# Reshaping a minibinder for a RelE-family toxin

A phenylalanine on one of the target's loops lies against the first and third helices of our 68-residue starting minibinder. The target is the RelE-family toxin of a bacterial toxin-antitoxin system.

Target sequence: MSFEVKTTPHFEREAKILAKRYKSFKADMKDFIESLEKNPMQGDELSPGIRKIRLAIVSKGKGKSGGARVITYTICASESEGRVYLVDVYDKSDFSTVSVSILKKIISEQGIL

Starting binder: MTKEEKEKKEEFLQSIMYSLMIAAAKALGASTTPITTSELFKNDDAEDTPADIAYALLKEIYKELVKQ

In silico complex, binder last:
Amino acid sequence: MSFEVKTTPHFEREAKILAKRYKSFKADMKDFIESLEKNPMQGDELSPGIRKIRLAIVSKGKGKSGGARVITYTICASESEGRVYLVDVYDKSDFSTVSVSILKKIISEQGIL
Amino acid sequence: MTKEEKEKKEEFLQSIMYSLMIAAAKALGASTTPITTSELFKNDDAEDTPADIAYALLKEIYKELVKQ
């Protein structure tokens, strides 16, 4: 499996907010991205290609369930090659969930084409 | 307010918040294209841009409105 991971403008700004809020967040995100490069098909598929993945925020101390959620969008070039975009991240303290219709709107604005 | 009504209110407010965040960032001249993960947090120590402030402000407004 050879999947390239990229960020998007919206994701970058949301990630910056969390990195200011939680001192561990940059390290947590680095570990998450390394895991995603090895296994791009993690988490729950909310819609074709759109996944929600739990991220533990170590300095928050609430485990994976009480940390953050990362939304990814996957484009496959083949069965074993493609690209995974990081399209959104949110703190479970801010939102319990985000609907698929909202996530699709976010994705459409990120310049992925 | 019922559970269903509360969930619809929150979804509506989230939709508005995300639309305003993205529109404000574009209007304020922020980048519109994906970058590599090695560039994530590259300018972490820089002062907040107007787009960063808009994101933070809109998120705080959302949190106050859902309390109502």

All structures and mutation effects here are computed, not measured. Each variant is made from the best design so far, called the parent, and mutations are always in the binder.

## I22F + H-for-I at 35: I22F+I35H

In helix 1, I22 rests on target I106 and E109, while loop residue I35 pairs its backbone with target T7. How does I22F+I35H stack up against the parent?

It comes out ahead in predicted binding and becomes the parent. F22 also reaches target H10, and H35 keeps the pairing while adding target P9 and a hydrogen bond to E12. Either ring could be responsible.

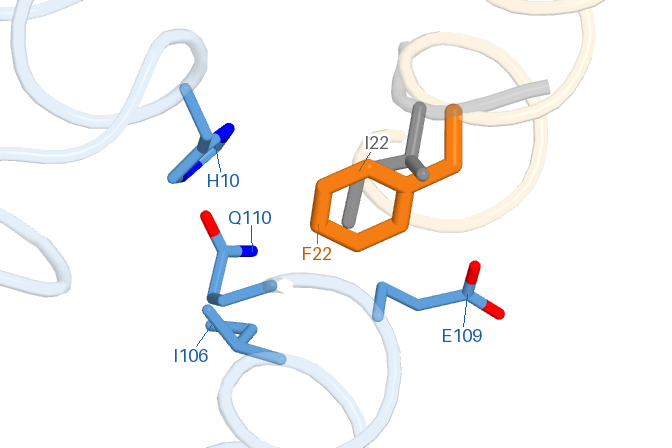
I22F beside target H10, I106, E109 and Q110, with the old side chain gray, the new orange and target residues blue. Dashes in these pictures mark polar contacts in a single prediction; the description keeps to bonds found in a majority of the models.

## Q14V+S19D

On helix 1, Q14 touches target F95 and hydrogen-bonds to the T97 backbone, while S19 hydrogen-bonds to target K105. Keep or toss?

Toss, as predicted binding worsens. V14 meets target F95 and I102, and D19 forms a salt bridge with target K105. These may not repay the hydrogen bond that valine's side chain cannot make.

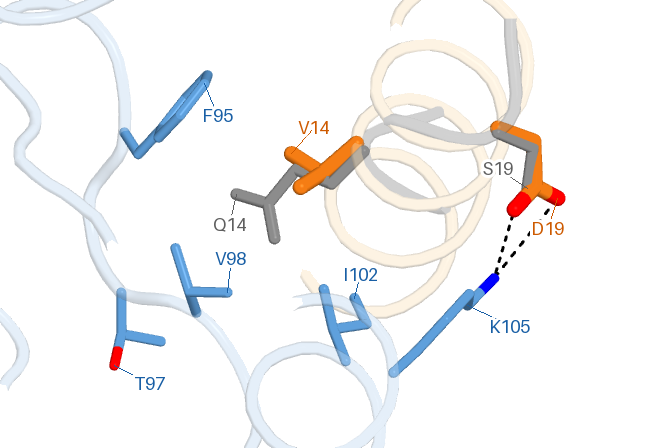
Q14V+S19D with target F95, T97, V98, I102 and K105.

## M21E+K59V

M21 in helix 1 grazes target H10 and E14, and K59 in helix 3 salt-bridges to that same glutamate. Is this pair positive, negative or null for affinity?

Positive, the prediction says, and both mutations carry forward. E21 hydrogen-bonds to target H10 and pairs with R13, while V59 settles against target F95. An acid plausibly suits the histidine and arginine better than methionine does.

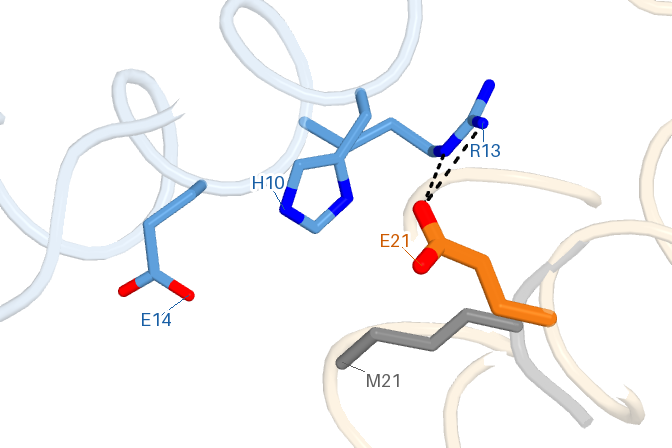
M21E with target H10, R13 and E14.

## E11V+A30I

E11 in helix 1 hydrogen-bonds to target S99 and S101 and touches I102. Loop residue A30 skims target R13. True or false: these mutations change binding very little?

False, since modelled binding deteriorates. V11 merely rests on target S99, and I30 finds no stable partner. Lost hydrogen bonds or extra loop bulk could be the cost.

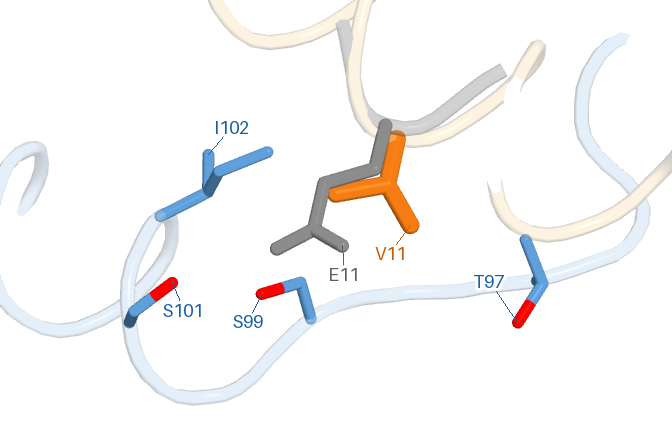
E11V with target T97, S99, S101 and I102.

## H35V+T36S

In the loop, H35 bonds to target T7 and E12, while T36 brushes target K6 and T7. What is your verdict?

Neutral: predicted binding is flat, and the parent stays. V35 loses target E12 but keeps the backbone pairing, and S36 remains peripheral. The histidine side chain appears dispensable.

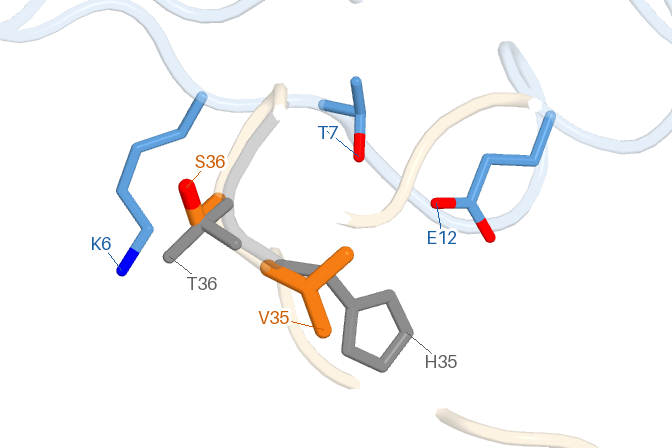
H35V+T36S with target K6, T7 and E12.

## E39V+F41L

In helix 2, E39 has no lasting contact, whereas F41 lies across target A15, A19, F25, K26 and M29. How does this variant compare with the parent?

It moves ahead in computed binding and takes over. V39 touches target E12, and L41 sits on target M29, K30 and I33. Removing an acid near the target's glutamate may help, though neither mutation is tested alone.

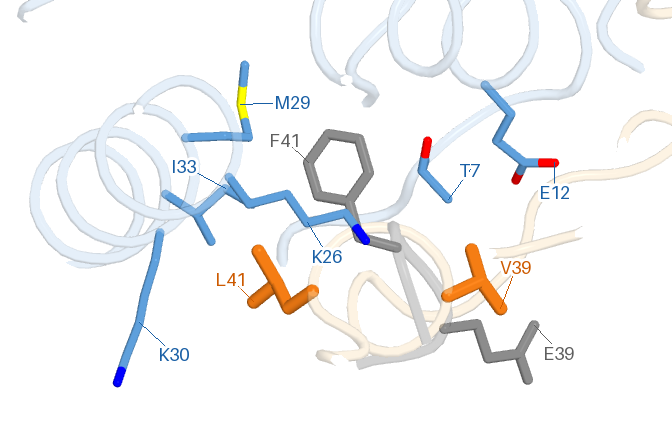
E39V+F41L with target T7, E12, K26, M29, K30 and I33, the old binder overlaid on the new pose.

## E21M+H35I

E21 engages target H10 and R13, and H35 engages target T7 and E12. Would you keep or toss a return to the starting residues?

Toss, because predicted binding falls sharply. M21 loses the hydrogen bond and salt bridge, while I35 retains the backbone pairing. Since valine is tolerated at 35, losing E21 is the likelier cause.

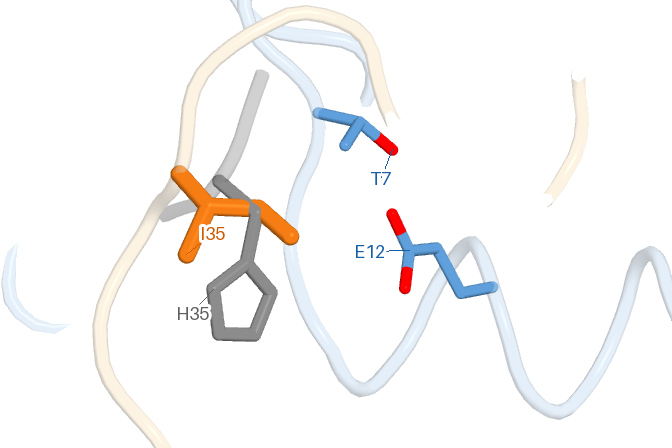
H35I with target T7 and E12.

## Q14F+L40P

Q14 contacts target F95 and T97, and L40 in helix 2 nestles against target T7, F11 and E12. Positive, negative or null?

Strongly negative for predicted affinity. F14 reaches target F95, I102 and I106 but gives up the hydrogen bond, and P40 loses hold of the target. Proline may also distort its helix.

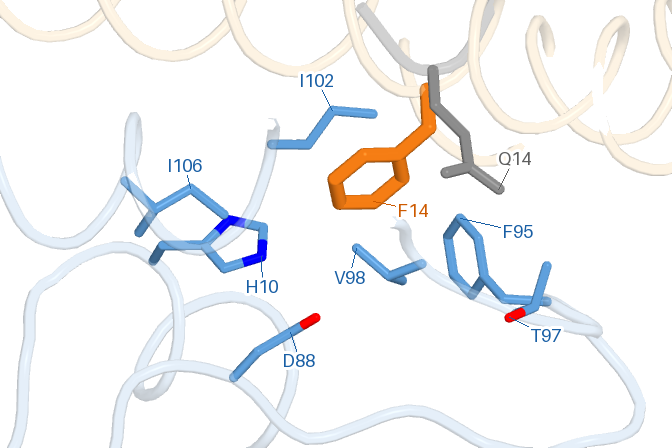
Q14F with target H10, D88, F95, T97, V98, I102 and I106.

## P34A+D48S

Both positions lie in loops: P34 touches target K6, Y85 and G111, and D48 salt-bridges to target K20. Is it true that binding hardly changes?

No, modelled binding deteriorates greatly. Neither smaller residue holds a contact, and alanine may loosen a loop that proline stiffens.

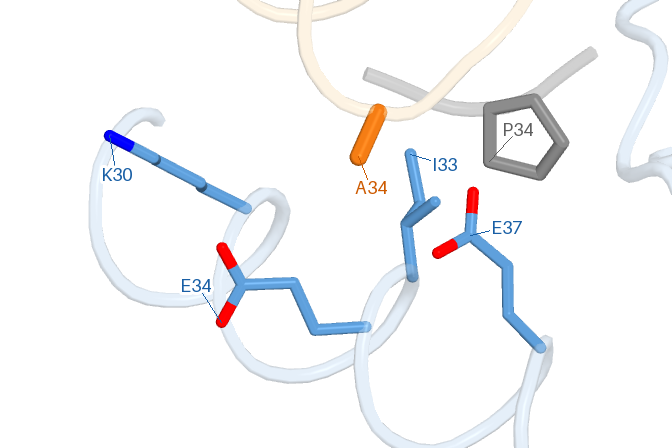
P34A with target K30, I33, E34 and E37, the old binder overlaid on the new pose.

## S19H+A30M

S19 hydrogen-bonds to target K105, and A30 only just reaches target R13. What verdict does enlarging both deserve?

Unfavourable, with expected binding going down. H19 leans on the lysine without that bond, and M30 finds no steady partner. The added bulk seems to buy little.

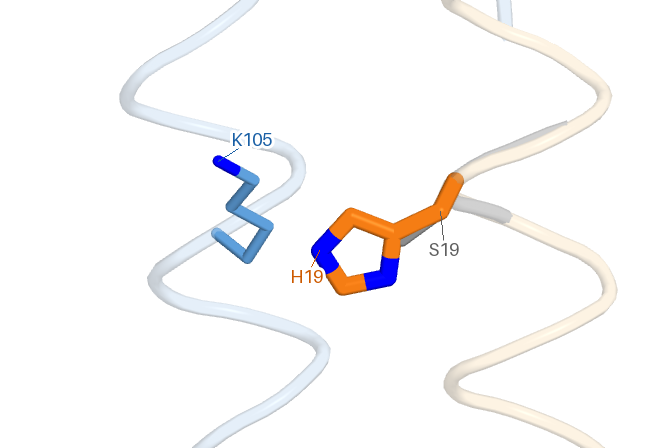
S19H with target K105.

## E11V+L41F

E11 bonds to target S99 and S101, while L41 covers target M29, K30 and I33. Where does this variant stand against the parent?

Roughly level in predicted binding, so the parent stays. V11 touches target S99 and I102, and F41 adds target K26. Unless their effects cancel, both mutations are tolerated, which casts suspicion on A30I in the earlier E11V pairing.

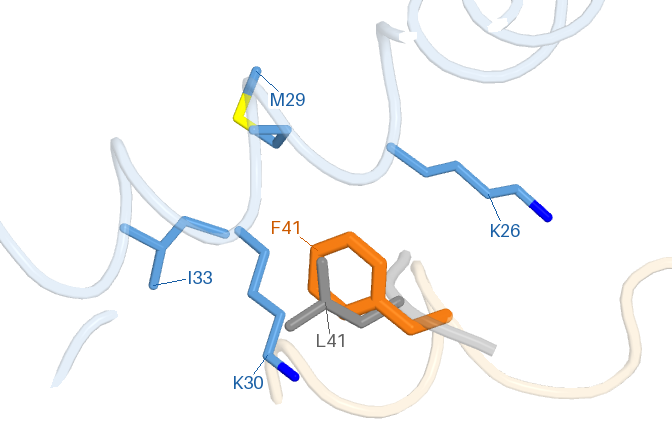
L41F with target K26, M29, K30 and I33.

## A30E+P34L

A30 lies at the edge of target R13, and P34 fits against target K6, Y85 and G111. Keep this pair or toss it?

Toss, as computed binding weakens. E30 forms no salt bridge. L34 touches target T8, Y85 and I112, but binder T37 loses target V5 and K6, suggesting that proline helps position the neighbouring residues.

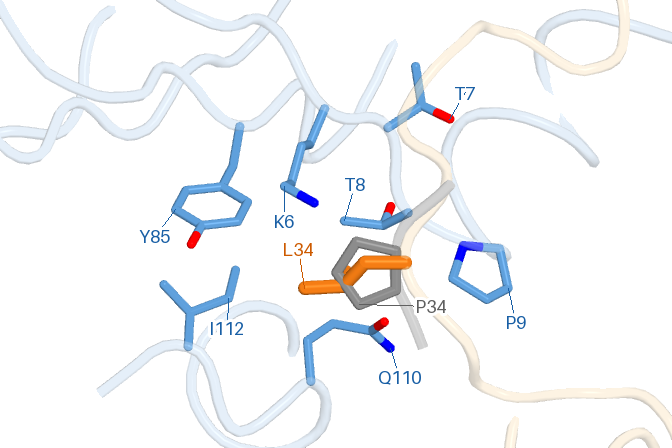
P34L with target K6, T7, T8, P9, Y85, Q110 and I112.

## A25E+Y62V

A25 in helix 1 grazes target R13, and Y62 in helix 3 rests on target F95. How would you rate these mutations for affinity?

Heavily negative in the prediction, even though E25 salt-bridges to target R13 and V62 still touches target F95. Valine may replace the ring poorly, or E25 may compete with binder E21, which loses its packing against the arginine.

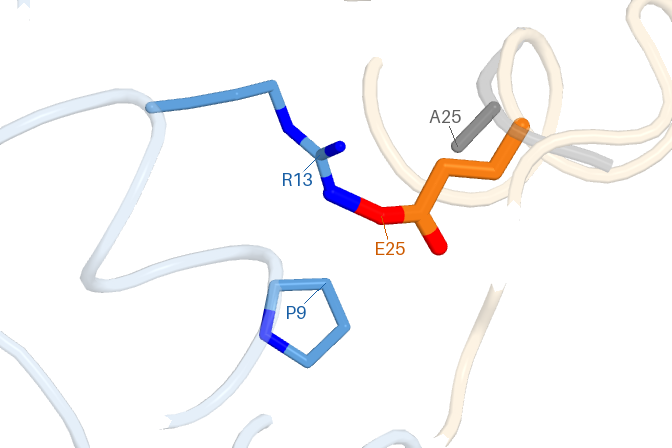
A25E with target P9 and R13.

## E21A+H35V

E21 bonds to target H10 and R13, and H35 to target T7 and E12. True or false: binding stays much the same?

False, for predicted binding drops steeply. A21 makes no lasting contact, while V35 preserves the backbone pairing. Given the neutral H35V+T36S result, this again points to E21.

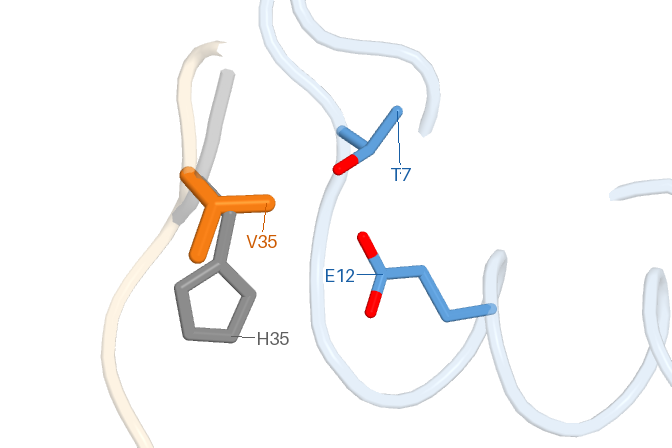
H35V with target T7 and E12.

## M17H+K63A

M17 in helix 1 touches target F95. K63 in helix 3 pairs with target D94, though it also lies near the target's positive R21. What is the verdict here?

Unfavourable: modelled binding declines. H17 still meets the phenylalanine, but A63 disengages. The lost salt bridge or histidine's greater polarity may outweigh any relief from repulsion.

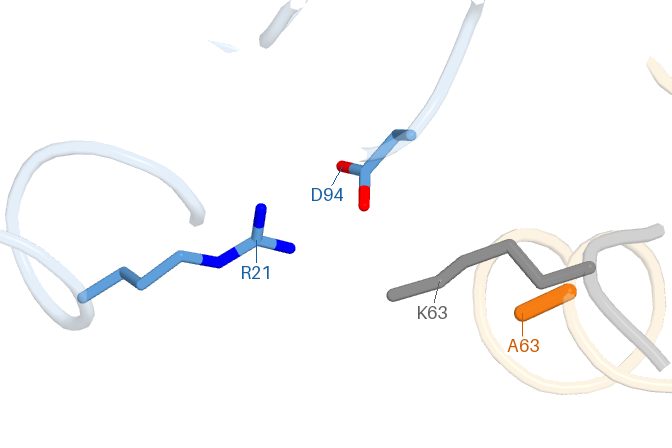
K63A with target R21 and D94.

## L41Q+Y55V

L41 sits on target M29, K30 and I33. Y55 in helix 3 spans target H10, R13, E14 and I17, hydrogen-bonding to the glutamate. How does this variant measure up?

It falls far behind in predicted binding. Its placement is too uncertain to read new contacts from, although a polar residue at 41 and a small one at 55 could each undermine packing.

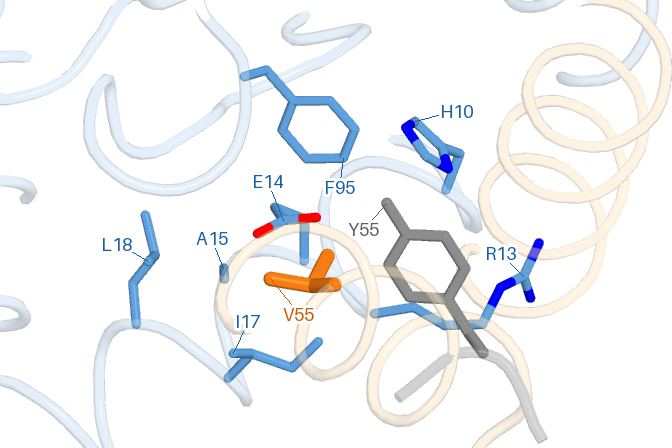
Y55V with target H10, R13, E14, A15, I17, L18 and F95, the variant overlaid on the parent's pose.

## T33E+T36D

In the loop, T33 skims target P9 and Q110, and T36 skims target K6 and T7. Keep or toss?

Either, since predicted binding is essentially unaffected, and the parent stays. E33 remains marginal. D36 pairs with target K6 but approaches target E4, so attraction and repulsion may cancel.

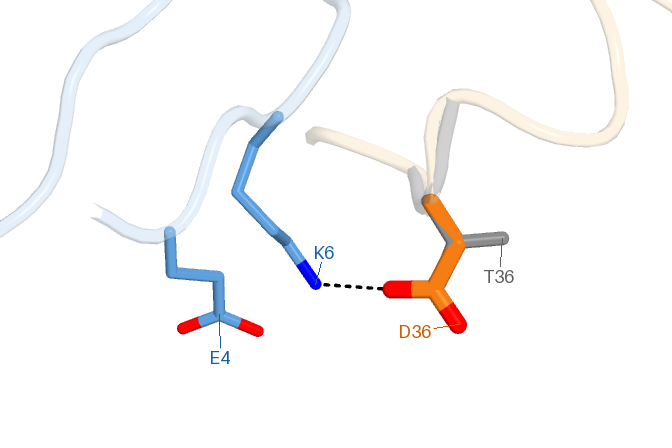
T36D with target E4 and K6.

## What this target wants

The best design carries I22F+I35H, M21E+K59V and E39V+F41L, and is predicted to bind far better than the start, with a confidently modelled interface.

Final binder: MTKEEKEKKEEFLQSIMYSLEFAAAKALGASTTPHTTSVLLKNDDAEDTPADIAYALLVEIYKELVKQ

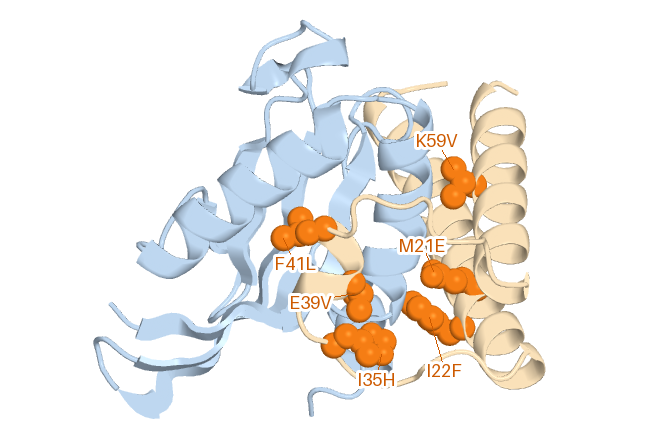
The final complex, with the target pale blue, the binder pale orange and side chains that differ from the start as orange spheres.

Because mutations come in pairs, individual preferences are inferences. The predictions most clearly favor glutamate at binder position 21, facing target H10 and R13, and proline at 34, beside a backbone pairing with target T7.

They also favor aromatic binder residues at 22, 55 and 62, and nonpolar ones at 17, 39, 40, 41 and 59, with leucine or phenylalanine acceptable at 41. The polar contacts of binder Q14, S19, D48 and K63 look worth preserving, while positions 11, 33, 35 and 36 seem more forgiving.

The predictions discourage enlarging binder A30, putting proline at 40, shrinking the tyrosines of helix 3, and giving up established contacts to gain a new salt bridge.